Student: How does a small protein grip a site where greasy side chains lie among positive charges and exposed backbone, much of it in loops? The target is a DUF1643 domain-containing protein from Burkholderiales.

Its sequence: MANIQRTAMLSDCSRYRYRLGRRWGDGQPLAFVMLNPSTADGTEDDPTIRKCIGFATRLGYNAIEVVNLFAFRATDPCDLRAAGYPVGPDNNGHIESACRWAPMVICAWGANAKGLQRPVDVLRMLAAWGCEPMALRVAAGGIPAHPLMLPYSCSPVPF

The starting minibinder: MAKKKKLNFDEAKEYLKEFGIKLSKDSDGNYVLKLSPSYSNVSFEELNEDFEEYFKPFFEDDPKWTFIR

Co-folded model of the target and the binder:
Amino acid sequence: MANIQRTAMLSDCSRYRYRLGRRWGDGQPLAFVMLNPSTADGTEDDPTIRKCIGFATRLGYNAIEVVNLFAFRATDPCDLRAAGYPVGPDNNGHIESACRWAPMVICAWGANAKGLQRPVDVLRMLAAWGCEPMALRVAAGGIPAHPLMLPYSCSPVPF
Amino acid sequence: MAKKKKLNFDEAKEYLKEFGIKLSKDSDGNYVLKLSPSYSNVSFEELNEDFEEYFKPFFEDDPKWTFIR
């Protein structure tokens, strides 16, 4: 793989990661909306980010921007829940920056978001900007699936 | 996997490695699917659905399976 340009937008306290960027060529980035960043995010070894890069490459993109329903950094979903699902004070602004003018917005937050209000709020924001939310797979309950176990043959569909 | 009809066990093992999943068999011949730590925030319900739809139909063994972390 050619040299990948790496960016990340963290809060001053480092508890939040609002946006993660990867770029390997010219063009507008593909936007991904995930559940929350893990504490290991931002390294070359993050398999979730590698899958996002792989899906973007297959779709003809040369960059991605990853934003989250909750900007709170936690690897274990129990820690996210114990913290009370903190969104992060700047998160909505970063979602707007990554998604509003993106050529496509892929939501992929998975089943751990079931029953939460936040996905509804984010989908409403996307609708207000005229963005059509896409999913690589629509799982049970209308949930946009997490990408880790999905083969690259999955194509985005509206949900 | 577009052209292949079915993967044998060794092929399935190698393929699942690309997904961060280590495949073995238990004493009854059931698939045991060990997840890398990257799957900590992906529910077993979702993983079972994904395996059933995108993996099981392409494996020769037609397995019963269990995910472990």

Tutor: It has to cover the nonpolar surface while offering partners to polar groups that lose their water. All structures and binding outcomes here are computed, not measured. Each design makes swaps in the best binder so far, the incumbent, and is compared with it.

Student: Take Val42 to Ser with Phe55 to Trp. The valine rests against target His146, the phenylalanine against target Met149.

Tutor: The design ranks far worse and has no reliable placement. Serine may give up nonpolar contact, or tryptophan may be too bulky.

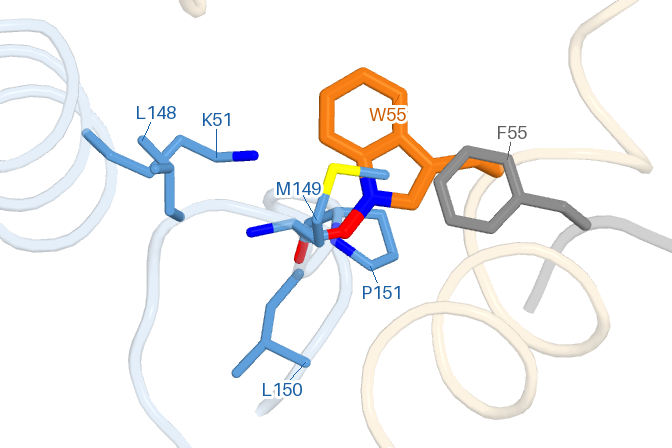
Phe55 to Trp near target Leu148, Met149 and Pro151, with the old side chain gray, the new one orange and target residues blue. Here and below, any dashes link polar atoms that lie close in one sampled model; the description keeps to bonds found in a majority of the models.

Student: What about Phe19 to Met and Val42 to Gln? Phe19, in the first helix, touches target Met149 and Pro151, while Val42 meets target His146 from a loop.

Tutor: By the model, binding is far less likely, and the pose is uncertain. Losing either the flat ring or the compact nonpolar valine could be responsible.

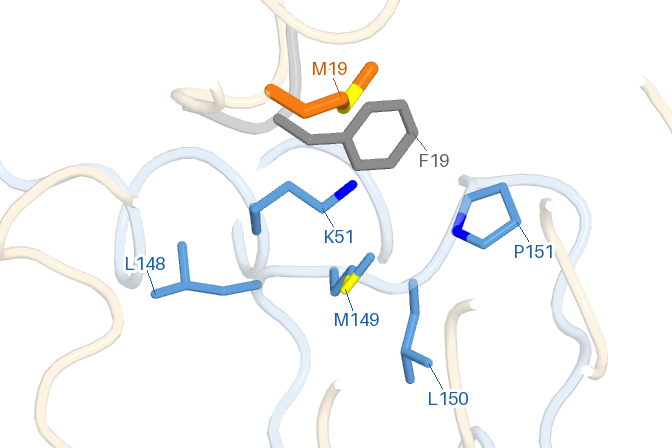
Phe19 to Met, overlaid on the earlier pose, beside target Met149 and Pro151.

Student: Binder Glu46 hydrogen-bonds to the backbone of target Ala111 and His146 and touches Ala145 there. Binder Phe67 reaches target Met149 from a strand. Suppose we swap Glu46 to Leu and Phe67 to Tyr?

Tutor: That is predicted to be very harmful, leaving no trustworthy complex. Leucine cannot make those hydrogen bonds, though tyrosine's hydroxyl might also fit poorly.

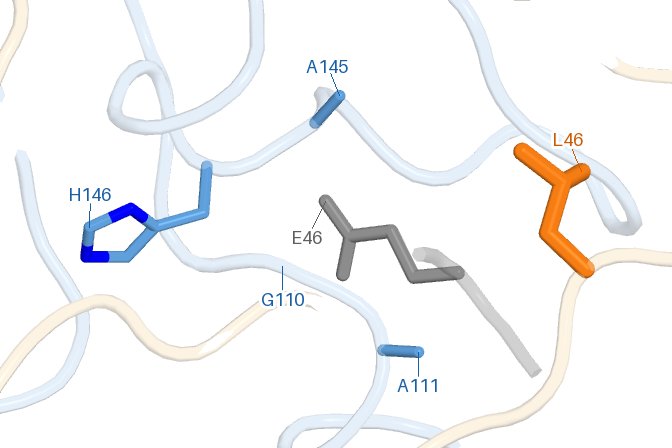
Glu46 to Leu, overlaid on the earlier pose, with target Ala111, Ala145 and His146.

Student: And Ser40 to Lys with Asn41 to Phe? In this loop, the serine bonds to the backbone of target Thr75. The asparagine touches target Pro77 and bonds through its own backbone to target Asn112.

Tutor: The pair ranks far worse, with no dependable pose. Perhaps this loop has too little room for the larger side chains.

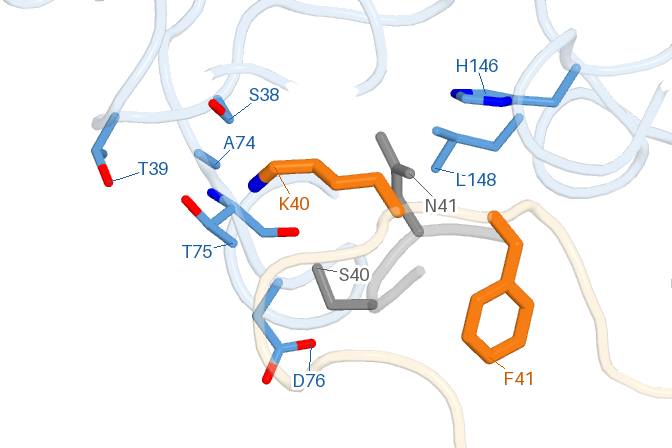
Ser40 to Lys and Asn41 to Phe, overlaid on the earlier pose, near target Thr75, Asp76 and His146.

Student: In the binder's second helix, Glu45 forms a salt bridge with target Lys114, and Phe55 meets target Met149. How do Glu45 to Gly and Phe55 to Met fare?

Tutor: They are predicted to destabilize the complex greatly, and its arrangement is unclear. Glycine removes a charge pair and may loosen the helix, but the missing ring could matter too.

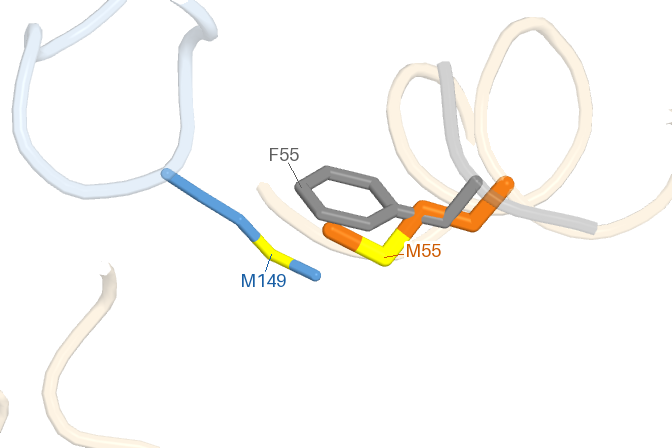
Phe55 to Met, overlaid on the earlier pose, beside target Met149.

Student: What of Leu47 to Met and Phe55 to Tyr? Both original residues lie against target Met149.

Tutor: This design is far less likely to bind, by the model, and its contacts cannot be trusted. Both swaps are chemically mild, which suggests that the pocket around the target's methionine is particular about shape or polarity.

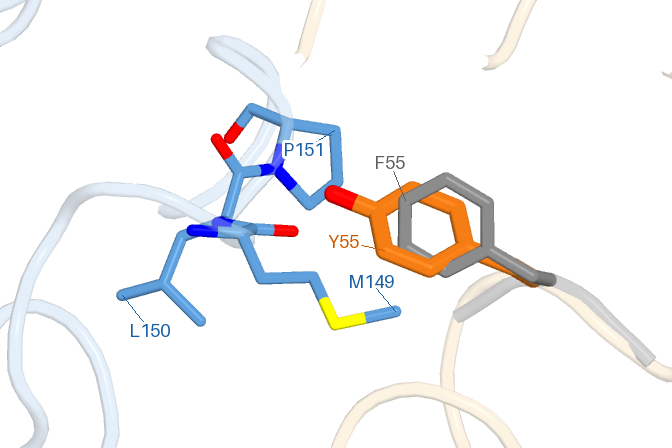
Phe55 to Tyr, overlaid on the earlier pose, with target Met149, Leu150 and Pro151.

Student: Consider Ser43 to Ala and Leu47 to Gln. The serine only grazes target Ala111 and Asn112, and the leucine contacts target Met149.

Tutor: Together they rank far worse, without a settled placement. A polar amide in a greasy pocket is a plausible cause, although the alanine's effect cannot be separated.

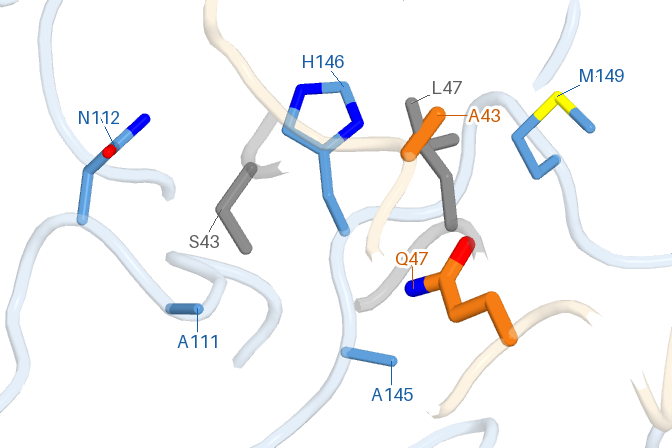
Ser43 to Ala and Leu47 to Gln near target Ala111, Asn112 and Met149.

Student: How about Ser40 to Tyr and Glu46 to Gln? Both originals bond to target backbone, the serine at Thr75 and the glutamate at Ala111 and His146.

Tutor: It ranks worse. Tyr40 lies against target Thr75 and Asp76 without the serine's hydrogen bond. Gln46 keeps the bond to target His146 and the contact with target Ala145, but loses the bond to Ala111. Binder Asn41 also leaves target Pro77. The thinner hydrogen bonding may explain the decline.

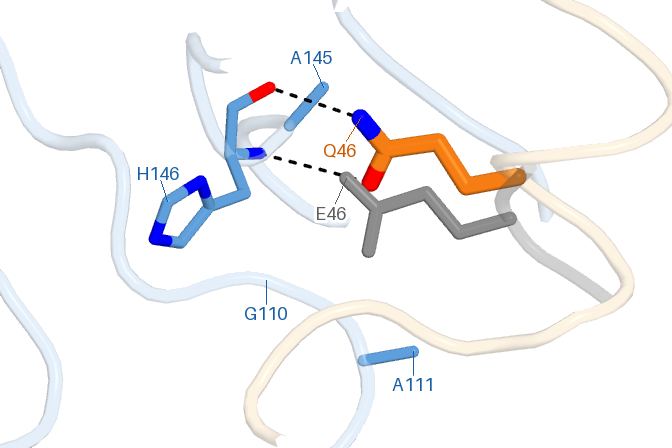
Glu46 to Gln among target Gly110, Ala111, Ala145 and His146.

Student: Binder Glu49 pairs with target Arg137, and binder Phe67 touches target Met149. What happens with Glu49 to Met and Phe67 to Leu?

Tutor: The swaps are predicted to be very harmful, and no credible pose emerges. The cost could come from the lost charge or from a gap left by the smaller leucine.

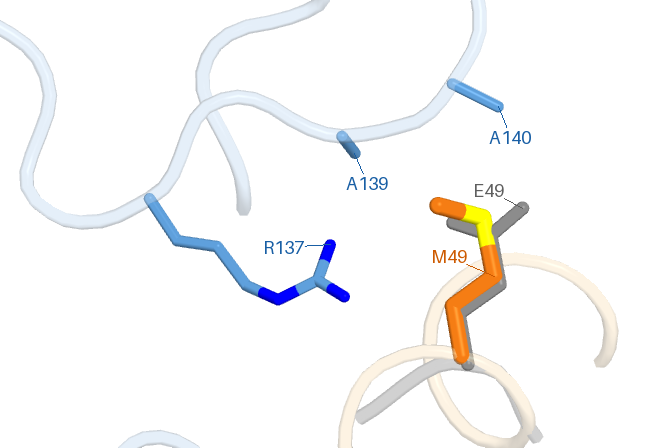
Glu49 to Met, overlaid on the earlier pose, near target Arg137, Ala139 and Ala140.

Student: And Ser40 to Gln with Tyr54 to Asp? The serine bonds to target Thr75, while the tyrosine covers target Arg137, Leu150, Pro151 and Cys154.

Tutor: Binding becomes far less likely, by the model, with the geometry unresolved. Aspartate might attract the arginine, but it probably cannot replace a broad ring on this mostly nonpolar patch. The glutamine may contribute too.

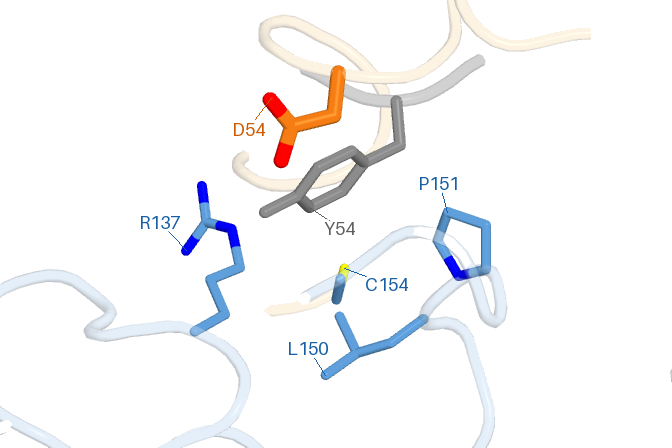
Tyr54 to Asp, overlaid on the earlier pose, with target Arg137, Leu150, Pro151 and Cys154.

Student: What about Phe19 to Tyr and Ser38 to Ala? The ring touches target Met149 and Pro151, and the loop serine touches target Pro47.

Tutor: This design ranks better and becomes the incumbent. Both positions keep their partners, so the contacts do not explain the gain. Alanine may suit the nonpolar proline better, but neither swap is tested alone.

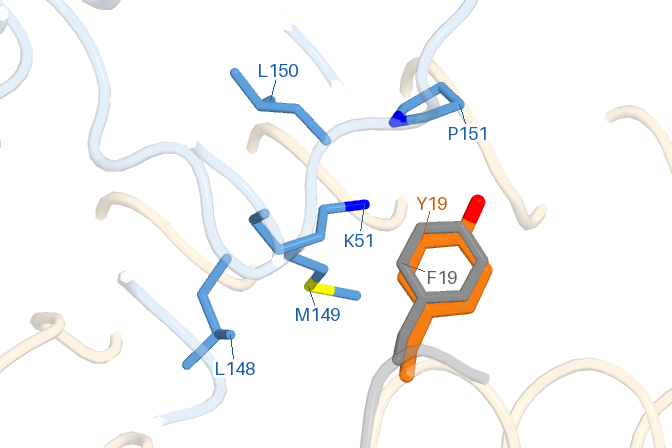
Phe19 to Tyr beside target Lys51, Met149 and Pro151.

Student: Then take Ser43 to Pro and Tyr54 to Phe. The serine skims target Ala111 and Asn112. The tyrosine covers its patch and now also hydrogen-bonds to target Arg137.

Tutor: The pair is predicted to stabilize the complex, and both swaps carry forward. Pro43 settles against target Ala111 and Asn112, while Phe54 covers the same patch without the hydrogen bond. Proline may stiffen the loop in a useful shape, and the hydroxyl appears dispensable in this combination.

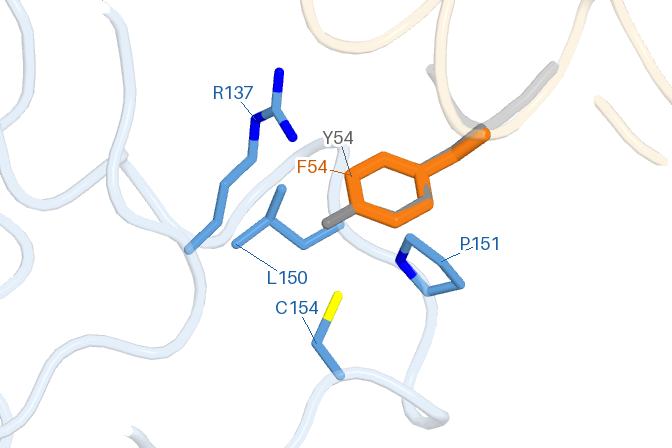
Tyr54 to Phe against target Arg137, Leu150, Pro151 and Cys154.

Student: How do Leu16 to Met and Asp50 to Gly fare? The leucine has no consistent target partner. The aspartate forms a salt bridge with target Arg137 and touches target Met149.

Tutor: They rank far worse, and the binder's position is uncertain. Glycine removes the charge and may weaken the second helix, while methionine could disturb the binder's own fold.

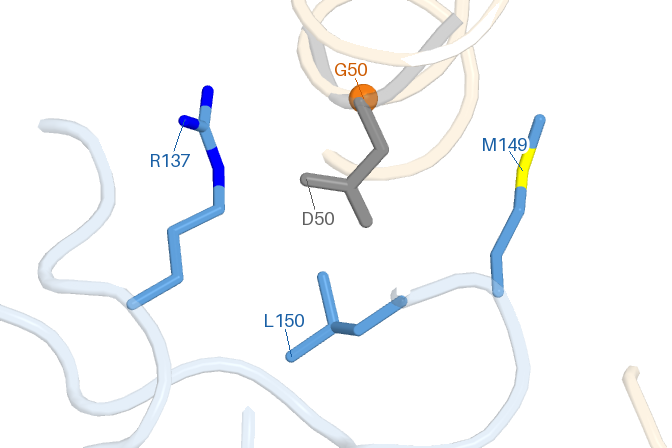
Asp50 to Gly, overlaid on the earlier pose, near target Arg137, Met149 and Leu150.

Student: Suppose we swap Tyr19 to Ile and Glu53 to Asp. The tyrosine lies on target Met149 and Pro151, and the glutamate rests against target Arg137 in a salt bridge.

Tutor: That is predicted to be very harmful. Ile19 only brushes target Leu148 and Met149, and Asp53 keeps the salt bridge but loses the packing. Binder Ser40 gains contact with target Thr75, while binder Ile21 loses target Met149. Poorer cover for that methionine is a likely reason, though the shorter acid may share the blame.

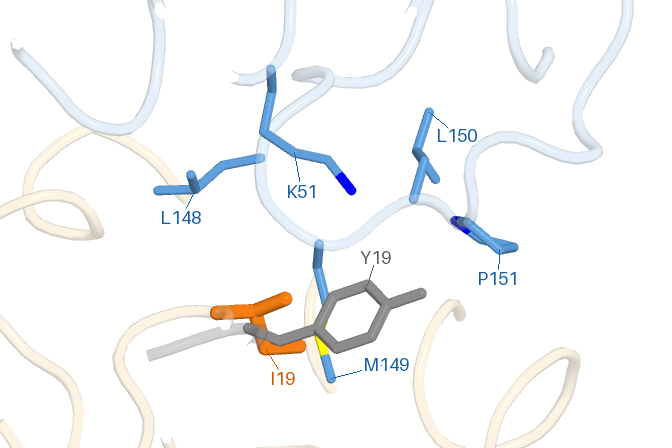
Tyr19 to Ile near target Leu148, Met149 and Pro151.

Student: What does Gly20 to Leu do? This loop glycine makes no regular contact with the target.

Tutor: The swap is predicted to be helpful and joins the incumbent. Leu20 reaches target Pro47, probably burying more nonpolar surface. Since it comes alone, it earns the credit.

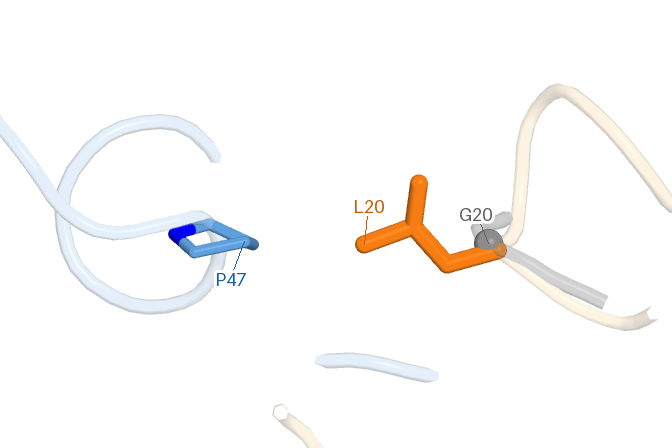
Gly20 to Leu beside target Pro47.

Student: And Tyr39 to Phe with Glu49 to Ala? The loop tyrosine leans on target Leu148 and Met149, and the glutamate now bonds to the backbone of target Ala140.

Tutor: By the model, this design is far less likely to bind, and it lacks a convincing pose. Each swap removes a hydrogen-bonding group, and either loss might matter.

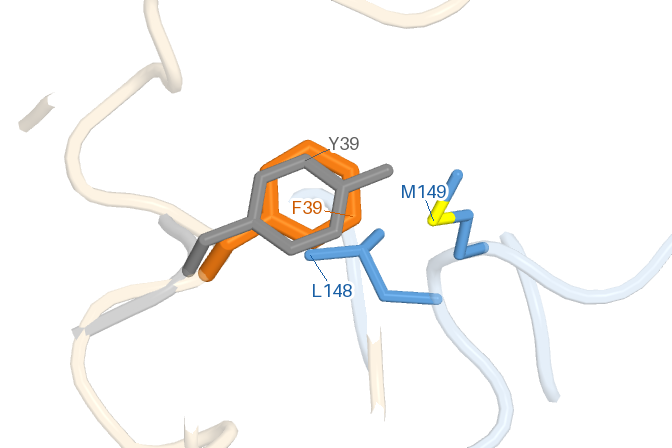
Tyr39 to Phe, overlaid on the earlier pose, with target Leu148 and Met149.

Student: What of Leu16 to Met with Ile21 to Val? The leucine has no lasting target contact, while the isoleucine touches target Met149 from the first strand.

Tutor: It ranks far worse, with no clear docking arrangement. Valine may fall short of the target's methionine, but both designs containing Met16 fare badly, so that swap is also suspect.

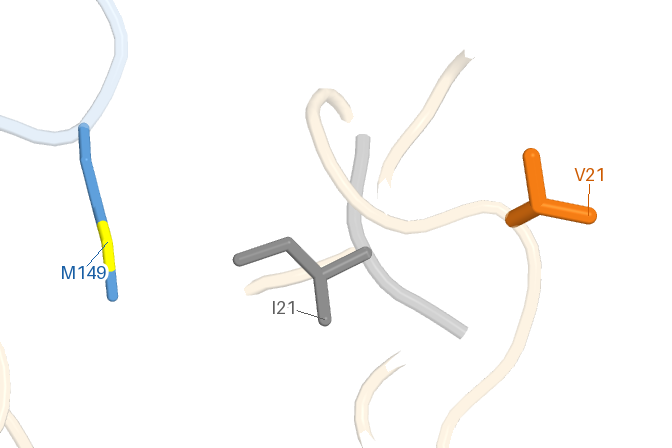
Ile21 to Val, overlaid on the earlier pose, beside target Met149.

Student: How about Ala2 to Ser and Asn41 to Ala? The alanine has no stable target partner, and the asparagine now hydrogen-bonds to target Asn36 and Asn112.

Tutor: These are predicted to destabilize the complex greatly, leaving its structure in doubt. Losing the amide's hydrogen bonds seems the likelier cause, though the pairing cannot prove it.

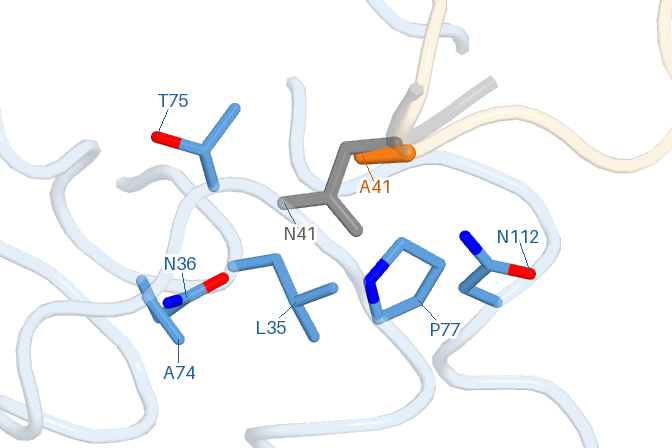
Asn41 to Ala, overlaid on the earlier pose, near target Asn36, Pro77 and Asn112.

Student: Which design comes out best overall?

Tutor: The one carrying Phe19 to Tyr, Gly20 to Leu, Ser38 to Ala, Ser43 to Pro and Tyr54 to Phe. It ranks far better than the start, and its interface is predicted with confidence.

Its sequence: MAKKKKLNFDEAKEYLKEYLIKLSKDSDGNYVLKLSPAYSNVPFEELNEDFEEFFKPFFEDDPKWTFIR

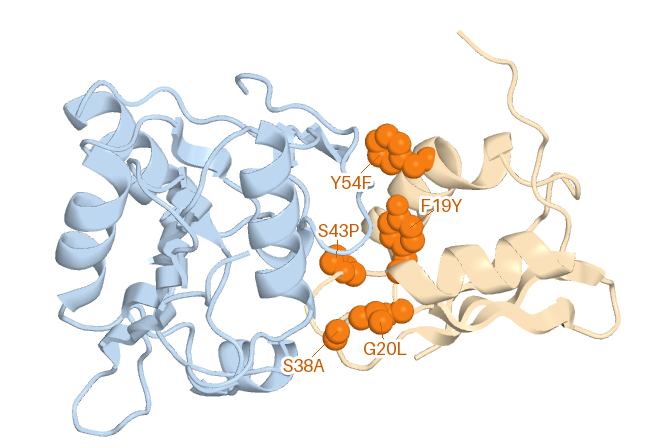
The whole final complex, with the target pale blue, the binder pale orange and side chains that differ from the start as orange spheres.

Student: So what does this target want from a binder?

Tutor: The predictions favor a largely aromatic pocket around target Met149, built from binder Tyr19, Ile21, Tyr39, Leu47, Phe51, Phe55 and Phe67. They also favor a ring at binder position 54 over target Leu150 and Pro151, nonpolar Leu20 and Ala38 against target Pro47, and Pro43 against target Ala111 and Asn112.

Around that core they favor matched polar groups. Binder Asn41 bonds to the target's asparagines, and binder Glu46 and Glu49 bond to its backbone. Binder Glu45 pairs with target Lys114, and binder Asp50 and Glu53 with target Arg137.

They disfavor reshaping the methionine pocket, stripping those polar groups, putting glycine in the second helix or crowding binder positions 40 and 41. These warnings all come from paired swaps, so the blame on any single residue remains an inference.